Editing a nanobody against Aerococcus christensenii adenylate cyclase

The starting design is a nanobody with this sequence: EVQLVESGGGLVQAGGSLRLSCVASGIDISKSRLAWYRQPPGNERDWVATILGAYDVYADSVKGRFTVSRDNAKNTLYLQMNSLEPEDTATYYCWDRDNGIWGQGTLVTVSS

Its target is adenylate cyclase from Aerococcus christensenii: MNYVLETEFKNILSPEEYHKLLTHFKLDQQTANEQNNLYFDTASGQLKEAHAALRLRLTPSYAHLTFKQKFNSAQSKEVTDSLPLPLGQTIWQTGQLEIGPHVQDVLVELGIEPADLQILGRFHTKRLSGEWQGNTLVLDACHFPNFNDFELEMESPDSLEEAEKAFHRFLSTYHIPRRPSKQKVARMLLSDALYSFKTQSLKKGGRE

Predicted complex (target, then binder):
């Protein structure tokens, strides 16, 4: 089983912070990586209980099915199967997941039946990447139904301790308060708080 | 036809607990994005909590006191309300986001 190990830190950005970083790092001069993301778990949350996520990422040029499992708040392992693009497009449209061989092995290890996986949600990400002091910077504009947010990620090749120091140094340098990111599914569900009841007709036992 | 029927409301003293039920028909709640809202007397309807599968989120005002859960065999959504306060007095509604369907509500009154 081939895992990719990651050390990364994440922070929510205000729109002003996002645009300031874009301009400062000249990231607005590159073509963004436009991503359609689809997340899965079982109804009982077997991936959640394993501190893991399963995601299809679909772009114009590739489809990746990725299992990611966290060891701690900053470190995780990933397993990715590259799918044929037409298969990824079909999964995106129907939600009927077909598992690649490496993800299949991980699901077997966790005792997860692929037929029990269901859609958690779909969202779009506009991703721009740069570098800062030997670290990879990622700026994501995340588009959920009815709301958007912005996220900073910093991926580091260094030890966990050095990576954390670099991350806090970055935030301090650019005057960004620490705002830990919630999981993407949780951010999607919080959009219900934005659903104003003031503008909708009340329906009882029937149609709106 | 999708229907949601709330029950379990009533009078309870401050500091007490109450569990609300929302029985669904015409949908499979194990696959549905469902929510609880509440409407205090004379006020607008406010979001309380949302659940999708094993994922749940709560309004800040109820976080740590209220818990959403499901019984898939009974196709029923629950709201466990602990450490109730007079400010929790409201009519509570369950909501199916995908179909835009509300229940008829159940009244909770918290006395001081």
């Amino acid at each position: 089983m081939n895992y990719v190990l990651e050390t990364e830190f994440k922070n929510i950005l205000s729109p002003e912070e996002y645009h300031k970083l874009l301009t400062h790092f000249k990231l607005d001069q590159q073509t963004a990586n436009e991503q359609n993301n689809l997340y899965f778990d079982t109804a009982s949350g077997q991936l959640k209980e394993a501190h893991a996520a399963l995601r299809l990422r679909l772009t114009p040029s590739y489809a990746h099915l990725t299992f990611k499992q966290k060891f701690n708040s900053a470190q995780s392992k990933e397993v990715t199967d590259s799918l044929p693009l037409p298969l990824g497009q079909t999964i995106w449209q129907t939600g009927q997941l077909e598992i690649g061989p490496h993800v299949q092995d991980v699901l077997v290890e966790l005792g997860i039946e692929p037929a029990d996986l269901q859609i958690l949600g779909r969202f779009h990400t506009k991703r721009l990447s740069g570098e800062w002091q030997g670290n990879t910077l990622v700026l994501d504009a995340c588009h959920f139904p009815n709301f958007n947010d912005f996220e900073l990620e910093m991926e580091s090749p260094d030890s966990l301790e050095e990576a954390e120091k670099a991350f806090h140094r970055f935030l301090s340098t650019y005057h960004i308060p620490r705002r830990p990111s919630k999981q993407k599914v949780a951010r999607m569900l919080l959009s219900d708080a934005l659903y104003s009841f003031k503008t909708q007709s009340l329906k009882k036992g029937g149609r709106e | 036809e999708v229907q949601l029927v709330e029950s379990g409301g009533g009078l309870v003293q401050a500091g007490g607990s109450l569990r609300l039920s929302c029985v669904a028909s015409g949908i499979d709640i194990s696959k549905s994005r469902l929510a609880w809202y509440r409407q205090p007397p004379g006020n607008e309807r406010d979001w309380v909590a949302t659940i999708l599968g094993a994922y749940d989120v709560y309004a800040d005002s109820v976080k740590g006191r209220f818990t959403v859960s499901r019984d898939n065999a009974k196709n029923t959504l629950y709201l466990q309300m602990n450490s109730l306060e007079p400010e929790d007095t409201a009519t509570y509604y369950c909501w199916d986001r995908d179909n835009g369907i509300w229940g008829q509500g159940t009244l909770v009154t918290v006395s001081s």

Structures and binding outcomes here all come from computation, not measurement. Residues are numbered sequentially along each chain, without an antibody numbering scheme.

The nanobody lies along a helical stretch of the target. Binder Arg33 in CDR1 and Arg97 in CDR3 form salt bridges with target Asp192, while framework Trp47 rests against target Leu190, Asp192 and Ala193. CDR2 reaches a neighboring patch, where binder Tyr55 hydrogen-bonds to target Asp41 and lies against target Lys48, Leu120 and Val185. Each round edits the baseline, the best design so far.

Round 1. What happens with I29V in CDR1 and L52I and G53L in CDR2? Prediction: The variant is predicted to bind more tightly and becomes the baseline. Gly53 only grazes the target, whereas Leu53 nestles against target Asp41, Ala43, Gln118 and Leu120, plausibly filling unused space. Ile52 loosens its predecessor's hold on target Leu120 and Leu189, and position 29 stays out of contact. The pose also shifts, bringing binder Tyr37 and Trp47 onto target Phe197, so credit is hard to assign.

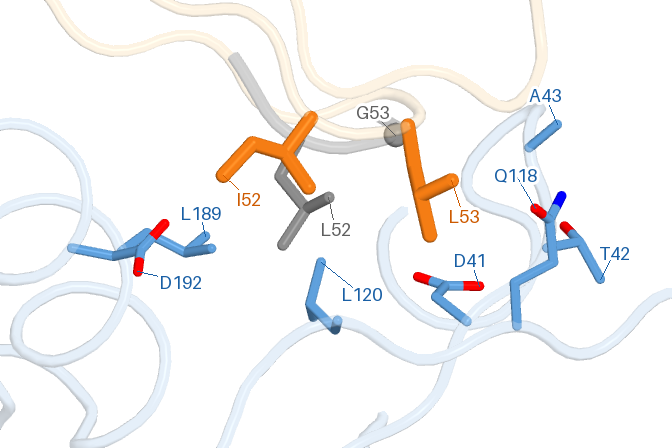
G53L and L52I near target Ala43, Gln118, Leu120 and Leu189, with old side chains gray, new ones orange and target residues blue. Dashes in these pictures mark polar contacts in a single prediction; the description keeps to bonds found in a majority of the models.

Round 2. How does the design respond to S30P in CDR1 and G100D in CDR3? Prediction: It is predicted to bind more tightly, and both edits carry forward. Asp100 forms a salt bridge with target Lys203 where glycine had no lasting contact. That charge pairing is the visible gain, though Pro30, which brushes target Ala43 as serine did, could help by stiffening its loop.

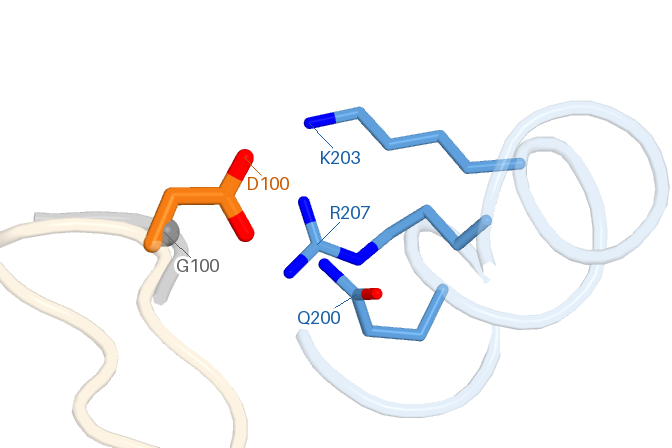
G100D with target Gln200, Lys203 and Arg207.

Round 3. What follows from P30V in CDR1 with L53F and D56W in CDR2? Prediction: The modelled complex binds more weakly, so the baseline stands. Phe53 keeps most of leucine's partners but loses target Asp41, and binder Lys31 comes off target Gln118. Val30 and Trp56 remain marginal to the interface. A flat ring may fit this patch less well than leucine does.

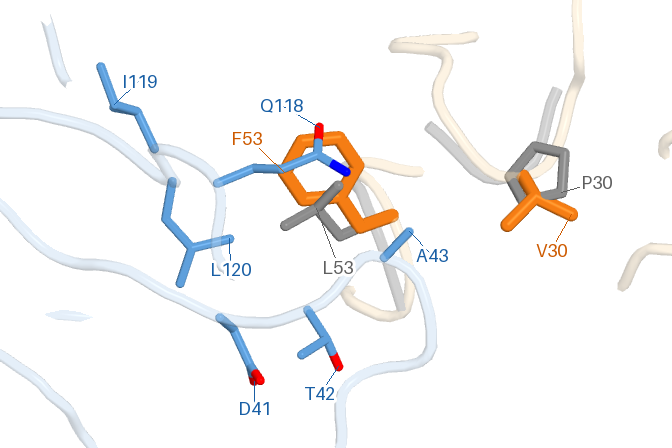
L53F and P30V with target Asp41, Ala43, Gln118 and Leu120.

Round 4. How do P30N in CDR1 and L53P and Y55F in CDR2 fare? Prediction: The variant is predicted to bind far more weakly and is dropped. It has no reliable pose, so its contacts are unknown. Phenylalanine lacks the hydroxyl with which Tyr55 can bond to target Asp41, and proline at 53 constrains the backbone while removing leucine's reach. Either could matter.

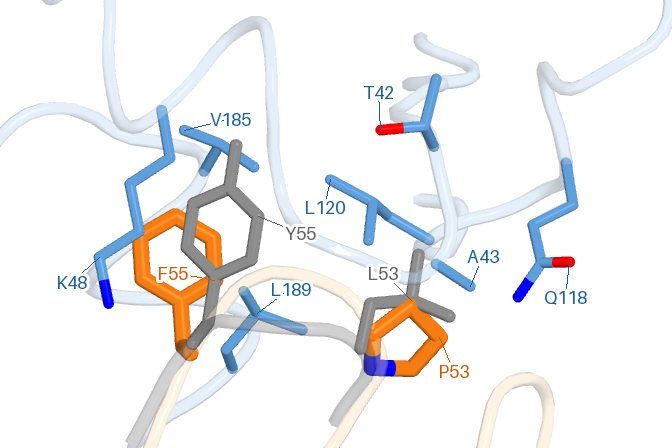
Y55F and L53P with target Ala43, Lys48, Gln118 and Leu120.

Round 5. What comes of P30S, V57A and I101T, one in each CDR? Prediction: Computed binding is about unchanged, and the baseline stays. Ala57 still meets target Leu189, Ser30 skims target Ala43, and position 101 remains out of contact. In a shifted pose, binder Trp47 leaves target Leu194 and Phe197, while binder Arg33 and Tyr37 gain hydrogen bonds to the target backbone. These changes may offset each other.

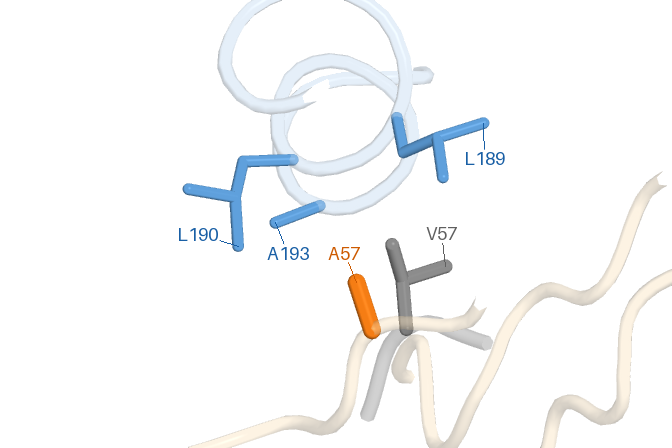
V57A with target Leu189, Leu190 and Ala193.

Round 6. What is the effect of R33F in CDR1 with R97N and I101E in CDR3? Prediction: This design is expected to bind much more weakly and is set aside. Both arginines had paired with target Asp192. Phe33 merely leans on it, Asn97 keeps only the hydrogen bond to target Ser196, and Glu101 finds no partner. Leaving the target's carboxylate without a countercharge is the likely cost.

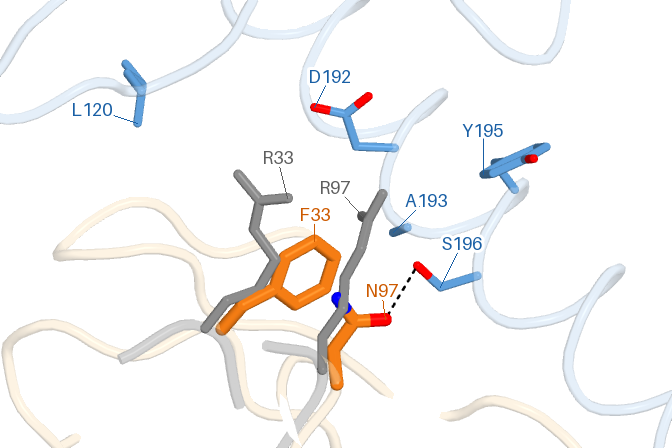
R33F and R97N with target Asp192, Tyr195 and Ser196.

Round 7. Where do the CDR3 edits R97G, D100W and I101P lead? Prediction: The result is predicted to bind more weakly, leaving the baseline in place. None of the new residues holds a contact. Gone are the links from Arg97 to target Asp192 and Ser196 and from Asp100 to target Lys203. The pose moves and the framework leaves target Phe197, losses that new contacts elsewhere apparently cannot repay.

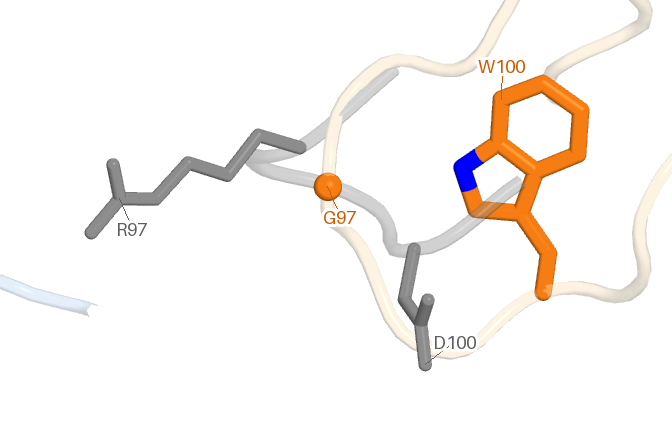
D100W and R97G, with the old binder laid onto the new pose and no target residue close enough to draw.

Round 8. What about T50A and V57T in CDR2 with R97V in CDR3? Prediction: The modelled design binds far more weakly and is not kept. No convincing pose emerges. In the baseline, Thr50 sits against target Ala193 and Val57 against target Leu189. The edits shrink the first contact, add polarity to the second and remove the charge at 97, but their effects cannot be separated.

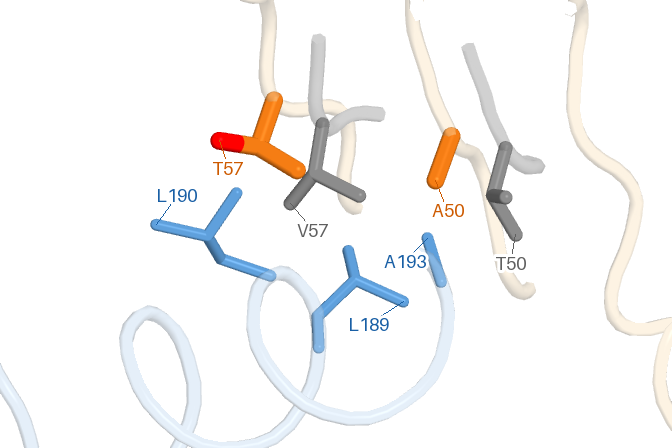
V57T and T50A with target Leu189, Leu190 and Ala193.

Round 9. How do K31P, L53Q and I101V, spread across the CDRs, compare? Prediction: This variant is predicted to bind more tightly and takes over as the baseline. Gln53 gives up much of leucine's packing but keeps target Ala43 and hydrogen-bonds to the backbone of target Ile119, suggesting that this patch also accepts a polar partner. Pro31 loses lysine's contact with target Gln118, and Val101 has none. Binder Ile52 gains target Asp192 and Trp95 gains target Phe197, though other contacts lapse. No single edit clearly explains the gain.

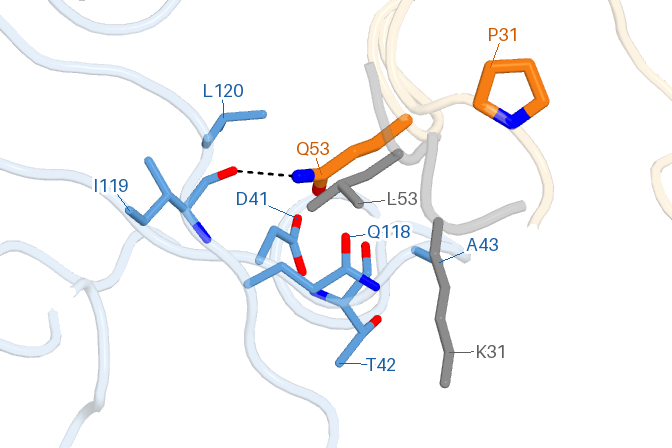
L53Q and K31P with target Ala43, Gln118, Ile119 and Leu120.

Round 10. What results from R33L in CDR1, Y55H in CDR2 and R97S in CDR3? Prediction: The design is computed to bind much more weakly, and the baseline holds. His55 preserves the hydrogen bond to target Asp41 and most of tyrosine's packing. Leu33 and Ser97, however, only graze target Ser196. As in round 6, target Asp192 loses its arginine partners, which seems the larger problem.

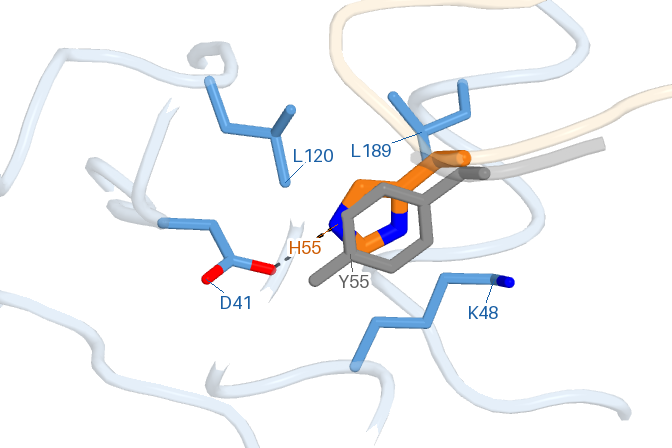
Y55H with target Asp41, Lys48, Leu120 and Leu189.

Round 11. How does CDR2 respond to T50I, I52T and Y55K? Prediction: The variant is predicted to bind far more weakly and is discarded. Without a dependable pose, any explanation is tentative. Ile50 adds bulk where threonine met target Ala193, Thr52 offers target Leu189 less hydrocarbon, and Lys55 replaces a ring with a positive charge where target Lys48 lies close by.

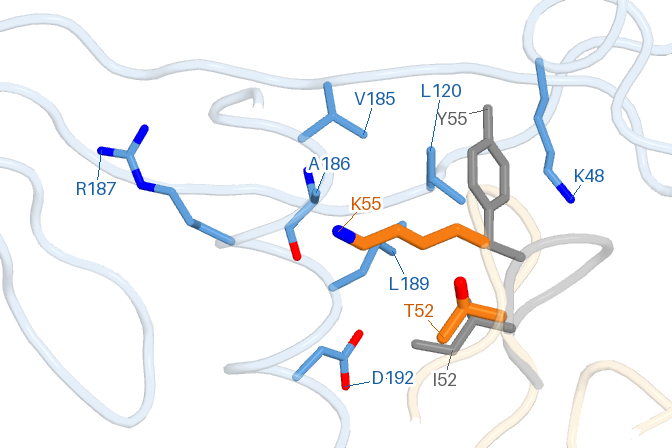
Y55K and I52T, with the variant laid onto the earlier pose, near target Lys48, Leu120, Leu189 and Asp192.

Round 12. What do R97Q and D100G do in CDR3? Prediction: The edited nanobody is expected to bind much more weakly, so neither is kept. Gln97 hydrogen-bonds to target Ser196 but lacks arginine's salt bridge to target Asp192. Gly100 removes the bridge that Asp100 makes, in this baseline, with target Lys204. Stripping both charged contacts from the loop probably accounts for the drop.

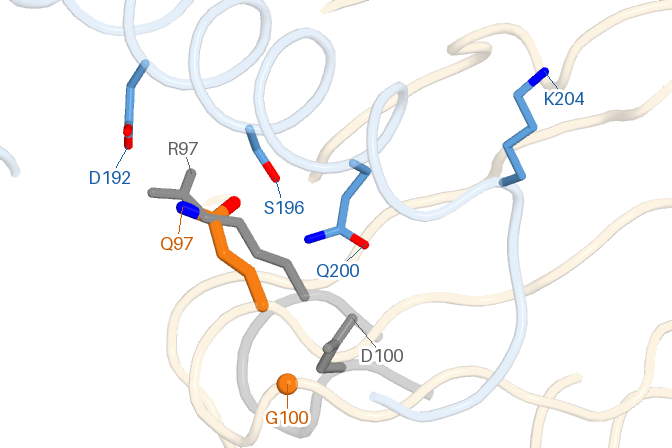
R97Q and D100G with target Asp192, Ser196, Gln200 and Lys204.

Round 13. What happens with Q53L in CDR2 and R97E and V101I in CDR3? Prediction: The design is predicted to bind more tightly and becomes the new baseline. Leu53 trades glutamine's hydrogen bond for renewed packing on target Asp41, Gln118 and Leu120, while Ile101 stays out of contact. Glu97 gives up the bridge to target Asp192 and hydrogen-bonds to target Ser196, so a positive charge here is dispensable, perhaps because binder Arg33 still pairs with Asp192. Binder Tyr37 and Trp47 engage target Phe197, which may outweigh framework Arg45 approaching the like-charged target Lys204.

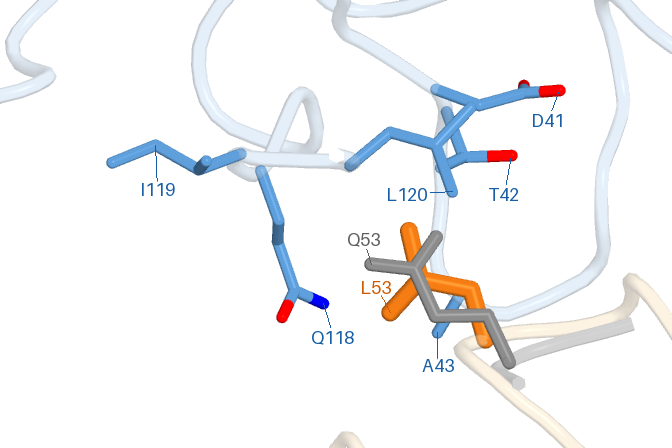
Q53L with target Asp41, Ala43, Gln118, Ile119 and Leu120.

Round 14. What follows from R33L in CDR1 with L53V and Y55N in CDR2? Prediction: This variant is predicted to bind far more weakly and goes no further. Its placement is too uncertain to read. Leu33 cannot supply arginine's salt bridge to target Asp192, and the smaller Val53 and Asn55 would probably cover less of the patch around target Asp41 and Leu120.

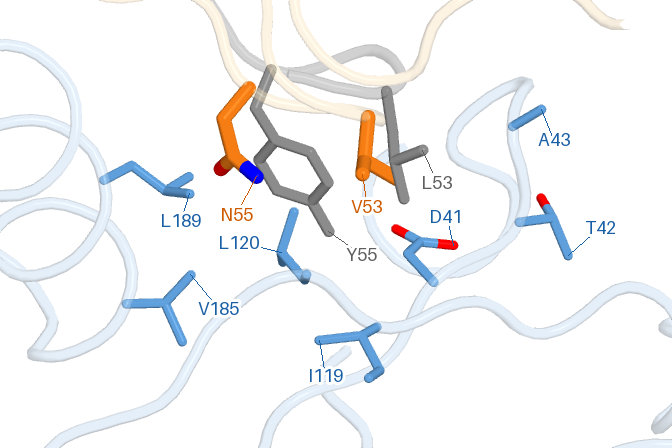
Y55N and L53V, with the variant laid onto the earlier pose, near target Asp41, Ala43, Leu120 and Leu189.

Round 15. How do S32P and R33H in CDR1 fare with E97N in CDR3? Prediction: The modelled variant binds much more weakly, and the baseline remains. Pro32 skims target Gln118 as serine did, and Asn97 retains the hydrogen bond to target Ser196. The clear change is at 33, where histidine, shorter than arginine and mostly uncharged, loses target Asp192. Proline may also strain the loop.

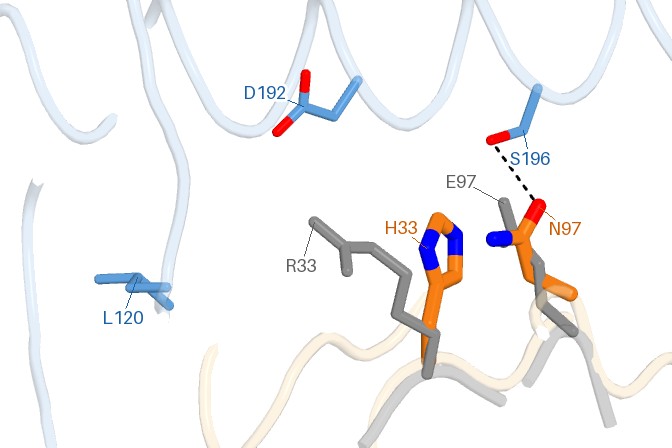
R33H and E97N with target Leu120, Asp192 and Ser196.

Round 16. What comes of V57I in CDR2 with E97Q and D100G in CDR3? Prediction: The design is computed to bind more weakly and is not adopted. Ile57 keeps valine's contacts with target Leu189 and Leu190, and Gln97 still bonds to target Ser196. Gly100 forfeits the salt bridge to target Lys203, the likeliest cost, even though binder Asp56 gains one with target Lys48.

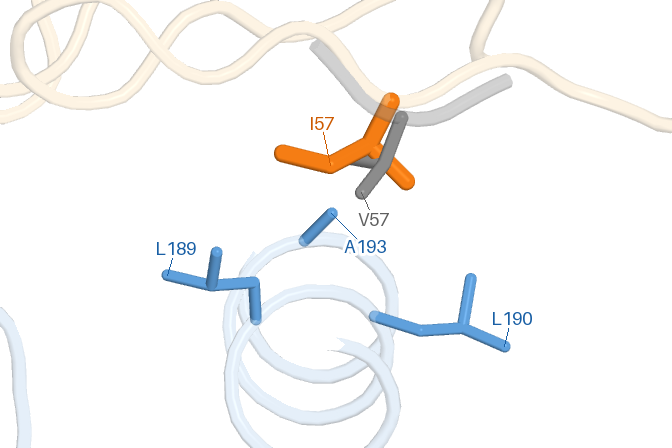
V57I with target Leu189, Leu190 and Ala193.

Round 17. What is the effect of S32D in CDR1 and T50D in CDR2? Prediction: The variant is predicted to bind far more weakly, so the baseline stands. No trustworthy pose is found. Ser32 had only brushed target Gln118, but Thr50 had rested on target Ala193. Aspartate at 50 would put a negative charge against that nonpolar side chain and near target Asp192, a plausible mismatch.

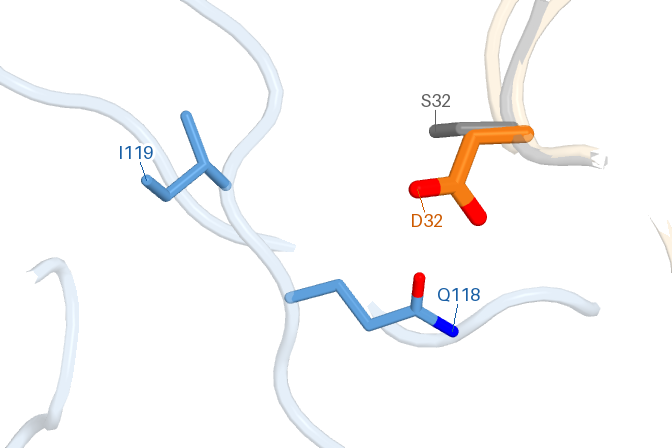
S32D, with the variant laid onto the earlier pose, near target Gln118 and Ile119.

Round 18. Where do S32T in CDR1 and V57A in CDR2 lead? Prediction: The design is expected to bind much more weakly and is dropped. Thr32 grazes target Gln118 just as serine did. Ala57 loses target Leu189 and only skims target Leu190 and Ala193. Yet V57A was tolerated in round 5, where it kept Leu189, so the cost may depend on the pose or on Thr32. The contacts do not fully explain so large a drop.

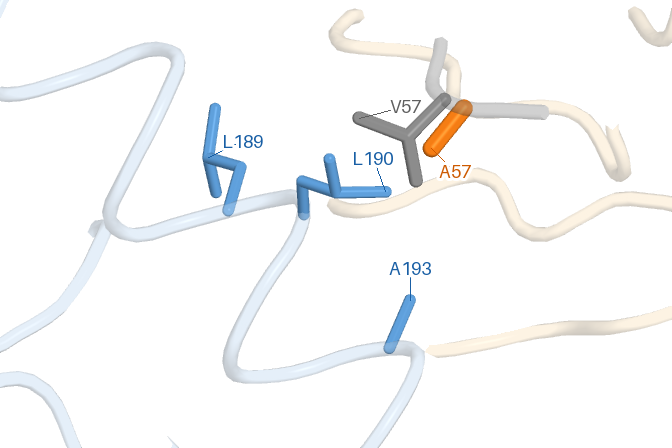
V57A with target Leu189, Leu190 and Ala193.

The best design is the one from round 13, carrying I29V, S30P, K31P, L52I, G53L, R97E and G100D. It has a confidently modelled interface and is predicted to bind far more tightly than the start.

Its sequence is: EVQLVESGGGLVQAGGSLRLSCVASGIDVPPSRLAWYRQPPGNERDWVATIILAYDVYADSVKGRFTVSRDNAKNTLYLQMNSLEPEDTATYYCWDEDNDIWGQGTLVTVSS

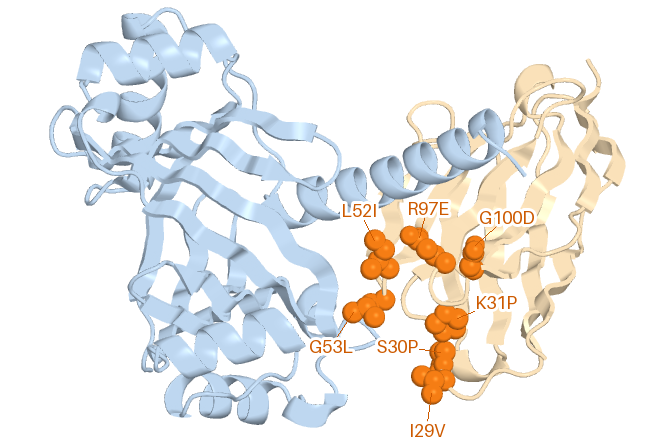
The final complex, with the target pale blue, the binder pale orange and side chains that differ from the start as orange spheres.

What does this target want from a binder? The predictions favor arginine at binder position 33 to pair with target Asp192, and aspartate at 100 to meet target Lys203 or Lys204. In CDR2 they favor tyrosine at 55, which combines packing with a hydrogen bond to target Asp41, and leucine at 53 against target Ala43 and Leu120, with glutamine a workable alternative. Binder Thr50, Ile52 and Val57, with framework Tyr37 and Trp47, cover the largely nonpolar helical surface from target Leu189 to Phe197. Position 97 accommodates glutamate bonded to target Ser196, or arginine reaching target Asp192.

The predictions argue against leaving target Asp192 without a positive partner, removing the acid at binder position 100, or replacing binder Tyr55, Thr50 or Ser32. Every variant that did so is predicted to bind more weakly, but each carried other edits too, so these preferences remain inferences.